# Fitting a minibinder to a bacterial SDR family oxidoreductase

How can a small protein cover greasy side chains while satisfying the polar groups around them? This site on a bacterial SDR family oxidoreductase combines hydrophobic helix surfaces, charged residues and a strand whose backbone can form hydrogen bonds. All structures and binding effects here are inferred by computation rather than measured.

Target sequence: MIATATEEALKGSTTMIDHAASKAAVITFTKSIAPHLAGRGVRADVVAPGPTWTPLNEADANMPPDGLARIGSESPVGRAAQPEELAPTYVYLASEADSPYTVGEVIAVTGGITDTR

Starting 72-residue binder: SDEELKEMEEAIKALENKELKSQLMEIYRKLRSVIERDSDGFVKEIMEIAKTLASVLSKFGINVEFRMSFNN

Predicted structure:
């Protein structure tokens, strides 16, 4: 099982605290069940992506006029990730050959964002 | 483990949105019950909880994707 909580979740009417707390809840949910699932032959992990370019960003009516151009501009790499830049992490976690011992882990693919507070 | 469940509860308590907090707390209680029962249906029950968690978070603009990885 691979859990993802994306930056698009920040588009809701919730606060930044609500987004951070919800991400923490997803992470701890996954970690709490990972040992139990492992005993049943199921691996559970989390992907924590940074800002990512998606079609949902284009549909957000609350986006400022130049907001699409600014997605991820304040990240350390200075841009949002493309979806294909996240895909290899998911392939790695789904592959029994590559990740049989990766259980209950968080893999951050953030473009350099290291403080999750 | 009990540590991770406690951390999940603390994360939910930190939420400012009262409706979101209430719905996630209900999910947390169900999760705790499923873990304590440790029944033959554990994987199915966890998948149902995961779907509910994703559905609730989606209503509040938080997108979560759960994928299953099975060992041979």
């Amino acid at each position: 099982m691979i859990a993802t909580a994306t930056e698009e979740a920040l588009k809701g009417s919730t606060t930044m605290i609500d987004h951070a707390a919800s991400k923490a809840a997803v992470i701890t949910f996954t970690k709490s069940i990972a040992p139990h699932l492992a005993g049943r032959g199921v691996r559970a992990d989390v992907v924590a992506p940074g800002p990512t370019w998606t079609p949902l960003n284009e549909a957000d009516a609350n986006m400022p006029p130049d907001g699409l151009a600014r997605i991820g501009s304040e990240s350390p790499v200075g841009r949002a990730a493309q979806p294909e830049e996240l895909a290899p992490t998911y392939v790695y976690l789904a592959s029994e050959a590559d990740s049989p011992y990766t259980v209950g882990e968080v893999i951050a693919v953030t473009g350099g964002i290291t403080d999750t507070r | 483990s009990d540590e991770e469940l406690k951390e999940m509860e603390e994360a939910i308590k930190a939420l400012e949105n009262k409706e979101l907090k209430s719905q996630l707390m209900e999910i947390y209680r169900k999760l705790r019950s499923v873990i304590e029962r440790d029944s033959d249906g554990f994987v199915k029950e966890i998948m149902e909880i995961a779907k509910t968690l994703a559905s609730v978070l989606s209503k509040f603009g938080i997108n979560v994707e759960f994928r299953m990885s099975f060992n041979n």

The binder has three helices and a C-terminal strand. Each design is compared with the parent sequence, meaning the best so far. Residues belong to the binder unless identified as the target's.

## E4H/E16L/I35F/R67H

E4 touches target K31 and S32, E16 lies near target D18, I35 meets target H36, and R67 pairs with target M1 and I2. What does E4H/E16L/I35F/R67H do?

Computed binding goes up, and this becomes the parent sequence. F35 also reaches target S32 and I33, L16 removes a like-charge pairing, and H67 switches its backbone bonding to target D45. Any of these could contribute.

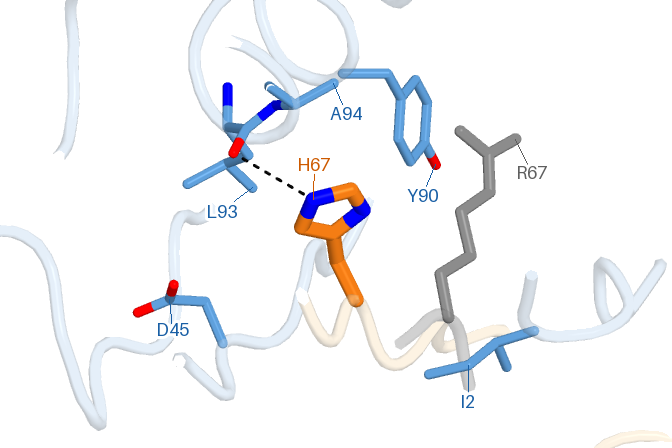
R67H beside target D45, L93 and A94, with the old side chain gray, the new one orange and target residues blue. Each close-up shows one of several predicted models, with close polar atoms joined by dashes; the text goes by what most predictions agree on, which may be fewer bonds.

## L24H/F42H/F60M

In the helices, L24 grazes target S22, F42 rests against target H36, L37 and R40, and F60 contacts target T14. How does L24H/F42H/F60M fare?

It is strongly disfavored by the calculation, which finds no reliable binding arrangement. Polar histidine may be a poor substitute in the hydrophobic contacts of F42, though no mutation is isolated.

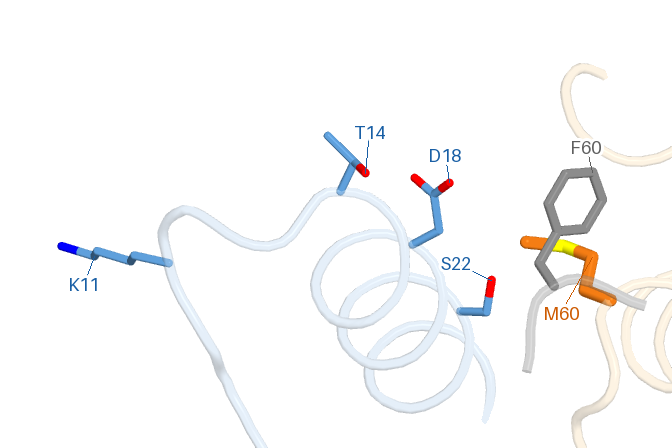
F60M with target K11, T14, D18 and S22.

## M68N/F70Y/N71L

Near the C-terminus, M68 contacts target L37, V42 and A44, F70 touches target V42, and N71 hydrogen-bonds to target G41. What follows from M68N/F70Y/N71L?

Computed binding is about unchanged, so the parent sequence stays. All those contacts disappear, while M47 gains one with target M1. The contacts do not explain this tolerance.

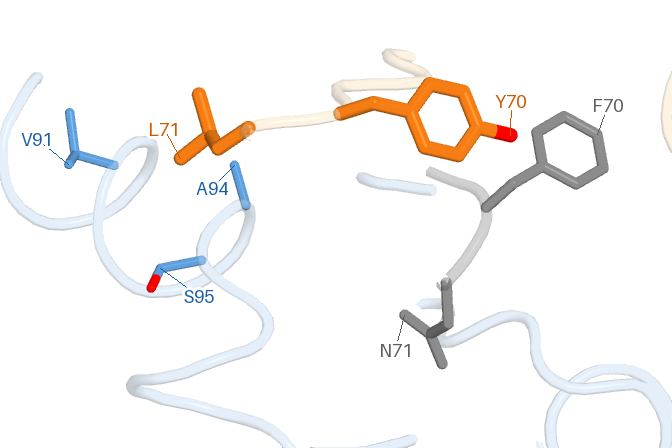
N71L and F70Y near target V91, A94 and S95, with the old binder superimposed on the new pose.

## L15M/E65Q

Loop residue L15 touches target D18 and A21, while strand residue E65 hydrogen-bonds to target V47 and Y90. Does L15M/E65Q matter?

The calculation has no clear preference, and neither mutation is kept. M15 touches target A21 and S22, and Q65 moves to target I2, perhaps trading comparable contacts.

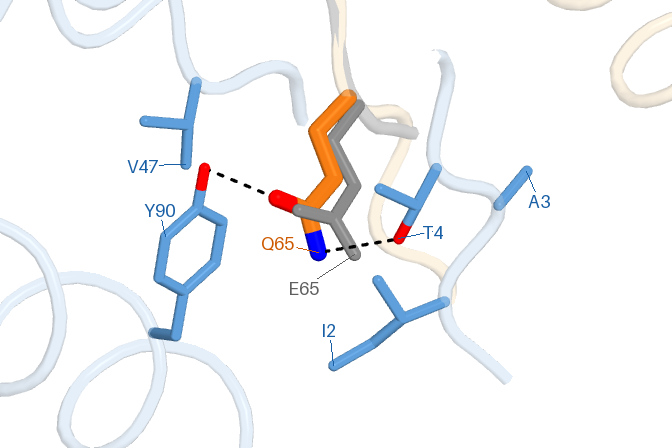
E65Q with target I2, V47 and Y90.

## E7D/A14F/A50F/F70L

E7, A50 and F70 touch target T28, F29 and V42 respectively, and A14 skims target I17 and A21. What happens with E7D/A14F/A50F/F70L?

Computed binding goes down. Each keeps its partners, although L5 loses target S32 and N71 loses target E96. The added rings find no new partners, but the cause is unclear.

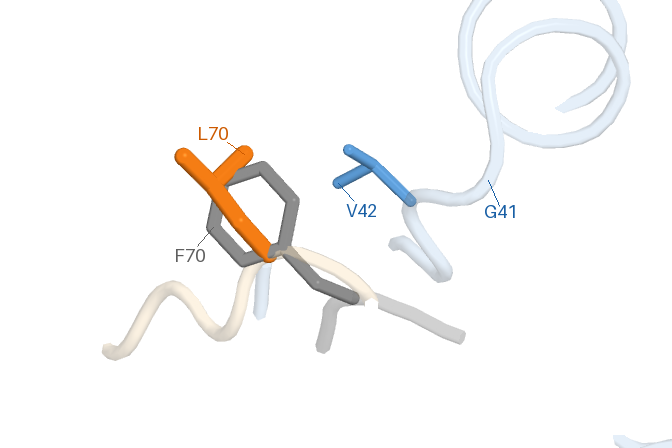
F70L beside target G41 and V42.

## H4F/L5F/S58A/K59E

H4 and L5 share target S32, S58 has no lasting partner, and K59 brushes target K11. How does H4F/L5F/S58A/K59E compare?

It is computed to be roughly neutral and is not retained. Both phenylalanines keep the existing contacts, and E59 forms a salt bridge with target K11, whose benefit may be offset by the cost of shedding water.

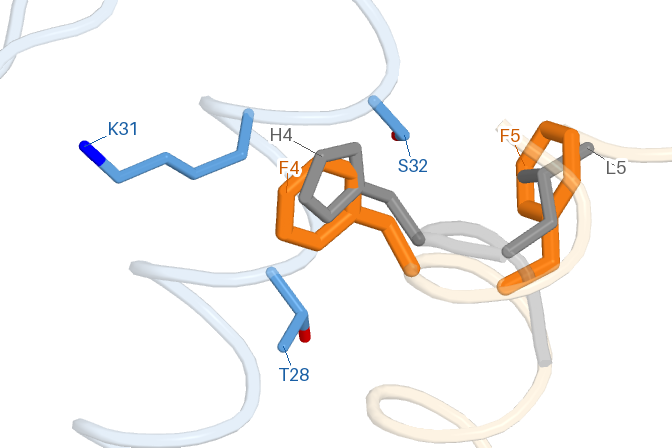
H4F and L5F with target T28, K31 and S32.

## L16K/F35Y

L16 leans on target I17, and F35, in the second helix, covers target S32, I33 and H36. What does L16K/F35Y change?

Computed binding holds about level, leaving the parent sequence in place. K16 loses target I17, while Y35 hydrogen-bonds to target S32 and I33. New polar bonds may merely compensate for lost packing.

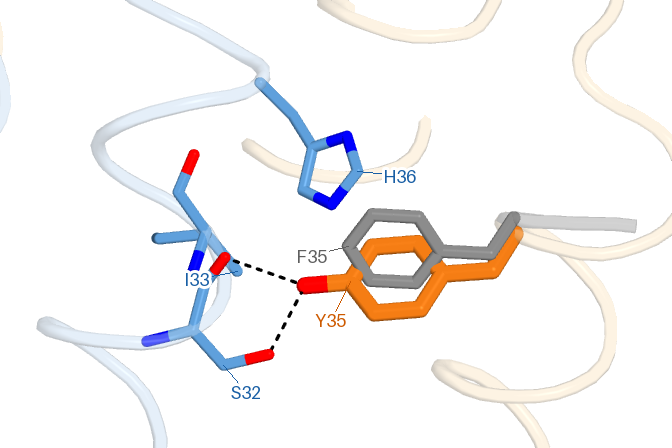
F35Y beside target S32, I33 and H36.

## M8F/N71F

M8, in the first helix, meets target F29, and N71 lies against target G41 and E96. What is the effect of M8F/N71F?

The pair is favored by the calculation and carried forward. F8 covers target A25, T28 and F29. F71 keeps its backbone bond and spreads over target A38, G41, V42 and R43. Either ring could help by burying more surface.

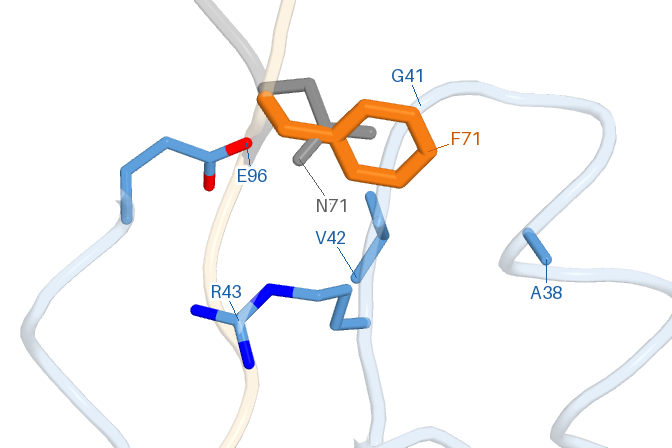
N71F with target A38, G41, V42, R43 and E96.

## F8S/V43L

F8 now covers target A25, T28 and F29, and V43, in the third helix, touches target L37, R40 and V42. Where does F8S/V43L lead?

Computed binding goes down sharply. S8 hydrogen-bonds to target A25 and T28 but loses target F29, and L43 retains only target V42. Neighboring contacts also vanish, suggesting a loosened hydrophobic patch.

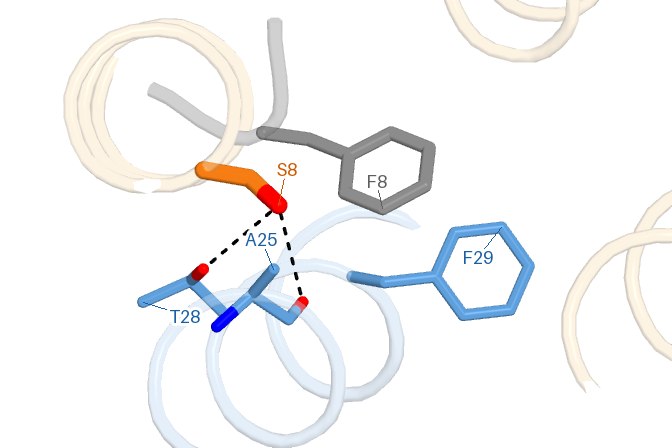
F8S beside target A25, T28 and F29.

## F8M/L15M/E65Q/F71H

F8 and L15 contact the target helix, E65 bonds to target V47, and F71 touches target A38 and G41 through R43. How does F8M/L15M/E65Q/F71H perform?

It is computed to be unfavorable. M8 loses target A25, H71 loses target A38 and V42, and Q65 pairs with target T4. Since L15M/E65Q was neutral earlier, losing one or both phenylalanines is the likelier cause.

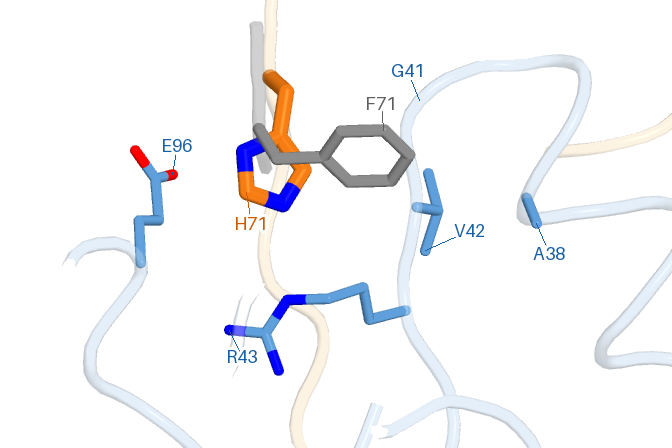
F71H with target A38, G41, V42, R43 and E96.

## L5K/N17F/F70N

L5 grazes target S32, the N17 backbone bonds to target D18, and F70 rests on target V42. What comes of L5K/N17F/F70N?

The calculation strongly disfavors it and cannot place the binder reliably. An altered loop shape or lost hydrophobic packing could be responsible, but there are no dependable contacts to judge by.

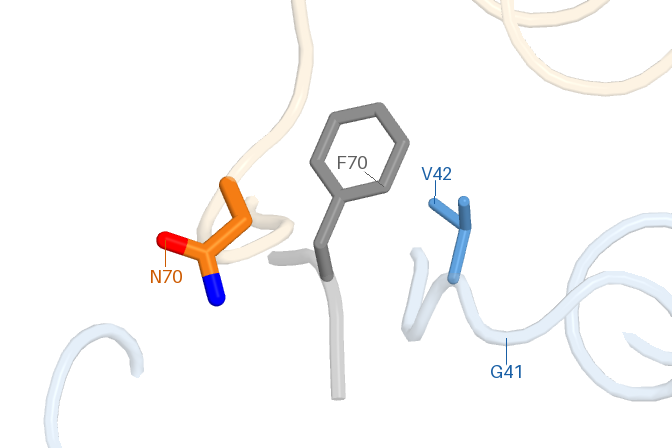
F70N near target G41 and V42, with the variant superimposed on the parent's pose.

## F8M/E65I

F8 touches target A25, T28 and F29, while E65 bonds to target V47 and Y90. Does F8M/E65I shift the balance?

Computed binding scarcely moves, and the parent sequence stands. M8 keeps target F29, and I65 keeps the backbone pairing while losing the hydrogen bond to target Y90. Unless the mutations cancel, methionine suffices at position 8, which points to F71 as the source of the M8F/N71F gain.

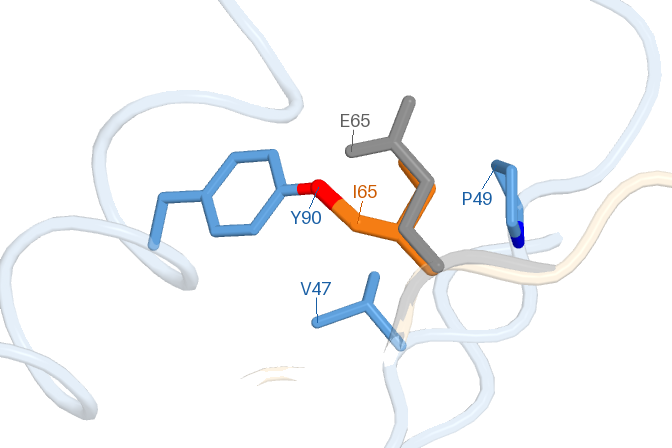
E65I with target V47, P49 and Y90.

## F35M/L57V/F60L/F66Y

F35 covers target S32, I33 and H36, and F66 contacts target F29 and V46. L57 and F60 make little or no contact. What about F35M/L57V/F60L/F66Y?

This design is disfavored by the calculation, despite added packing by V57 and L60. M35 keeps only target H36, and Y66 shifts to target M1 through A3. Its hydroxyl may suit the former greasy surroundings poorly.

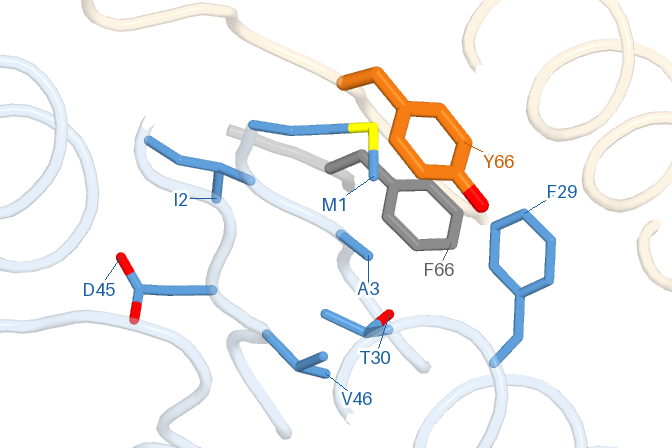
F66Y with target M1, I2, A3, F29 and V46.

## F8W/I49E/L57S

F8 and I49 both press on target F29, and L57 skims target S22 and V26. How does the site respond to F8W/I49E/L57S?

Computed binding goes far down, with no trustworthy pose. A charge beside target F29, an oversized ring or a destabilized third helix could each be responsible.

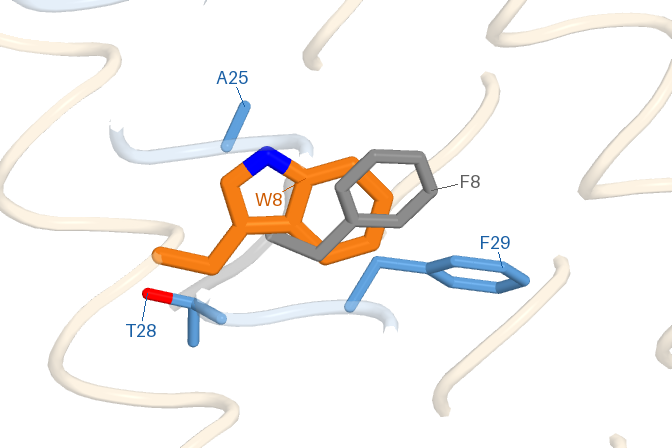
F8W beside target A25, T28 and F29.

## N63P/M68F/S69Q

N63 brushes target V47 through P49, M68 contacts target L37, V42 and A44, and S69 pairs with the target R43 backbone. What does N63P/M68F/S69Q bring?

It is computed to be favorable and becomes the parent sequence. F68 keeps the same partners, Q69 adds packing against target R43 and A94, and P63 remains peripheral. Fuller packing or a stiffer loop may explain the gain.

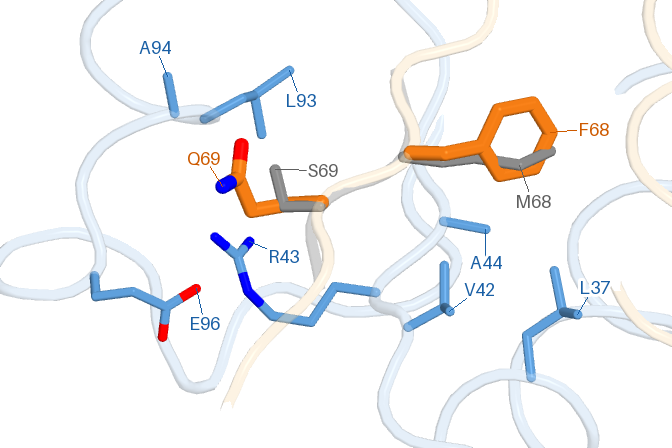
M68F and S69Q with target L37, V42, R43, A44 and A94.

## L16E/L20Y/E65R

L16 touches target T14 and I17, L20 grazes target S22, and E65 bonds to target V47 and Y90. What results from L16E/L20Y/E65R?

The calculation rates it about equal, and it is set aside. E16 and Y20 hydrogen-bond to target T14 and S22 respectively. R65 preserves the backbone pairing, suggesting that charge matters little there.

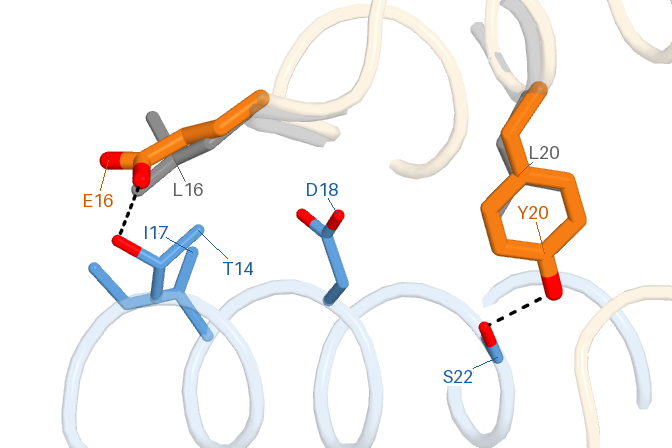
L16E and L20Y with target T14, I17, D18 and S22.

## F68M/Q69R

F68 sits against target L37, V42 and A44, and Q69 against target R43 and A94. Which way does F68M/Q69R go?

Computed binding goes down. M68 loses target V42, and R69 keeps its backbone bond to target R43 but stops packing there. Thinner hydrophobic contact and repulsion between arginines are both plausible.

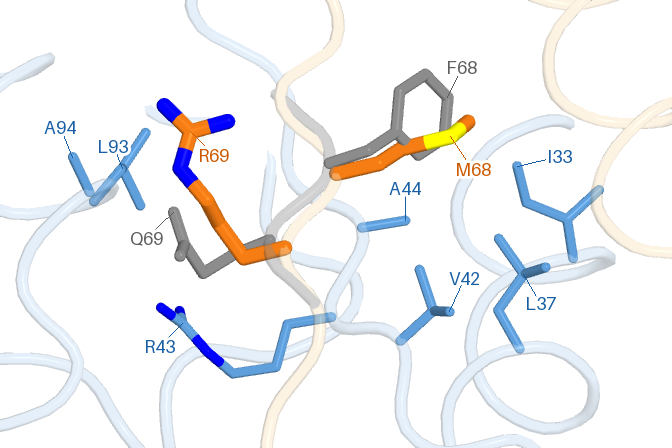
Q69R and F68M with target L37, V42, R43, A44 and A94.

## L16F/V43T/Q69P

L16 meets target T14 and I17, V43 meets target L37 and R40, and Q69 meets target R43 and A94. How does L16F/V43T/Q69P turn out?

It is disfavored by the calculation. F16 keeps its partners, but T43 loses target R40, P69 loses target A94, and H67 loses a hydrogen bond to target L93. Proline may strain the strand, and threonine adds polarity beside target L37.

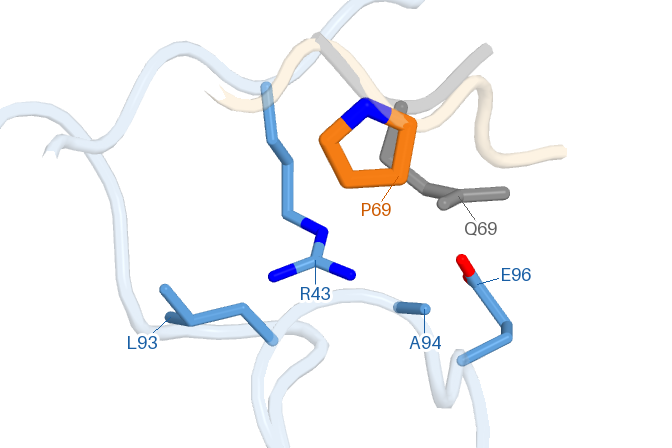
Q69P with target R43, L93, A94 and E96.

## What this target wants from a binder

The best design combines E4H/E16L/I35F/R67H, M8F/N71F and N63P/M68F/S69Q. The calculation strongly favors it over the start and predicts its interface confidently.

Final sequence: SDEHLKEFEEAIKALLNKELKSQLMEIYRKLRSVFERDSDGFVKEIMEIAKTLASVLSKFGIPVEFHFQFFN

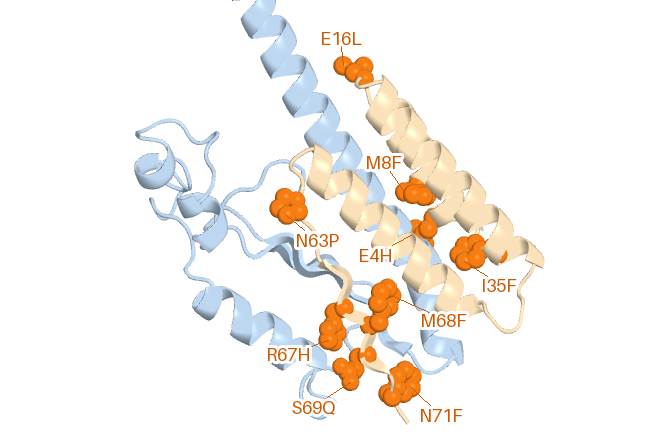
The final complex, with the target pale blue, the binder pale orange and side chains that differ from the start as orange spheres.

The predictions favor a hydrophobic cover for the target helix. F8, L31, I49, A50, L53 and F66 surround target F29, with methionine apparently acceptable at position 8. F35, F42, V43 and I46 extend the cover across target I33, H36 and L37, and D38 forms a salt bridge with target R40.

They also favor backbone pairing from positions 65, 67, 69 and 71 to target V47, D45, R43 and G41. Position 65 accepts varied side chains, while the preferred design has phenylalanine at 68 and 71 and glutamine at 69. Because mutations came in groups, these individual preferences are inferences.

Extra hydrogen bonds and salt bridges at the rim bring no clear computed gain. The predictions argue against arginine or proline at 69, and most strongly against designs that put polar residues at 8, 42 or 49, or that combine L5K/N17F/F70N.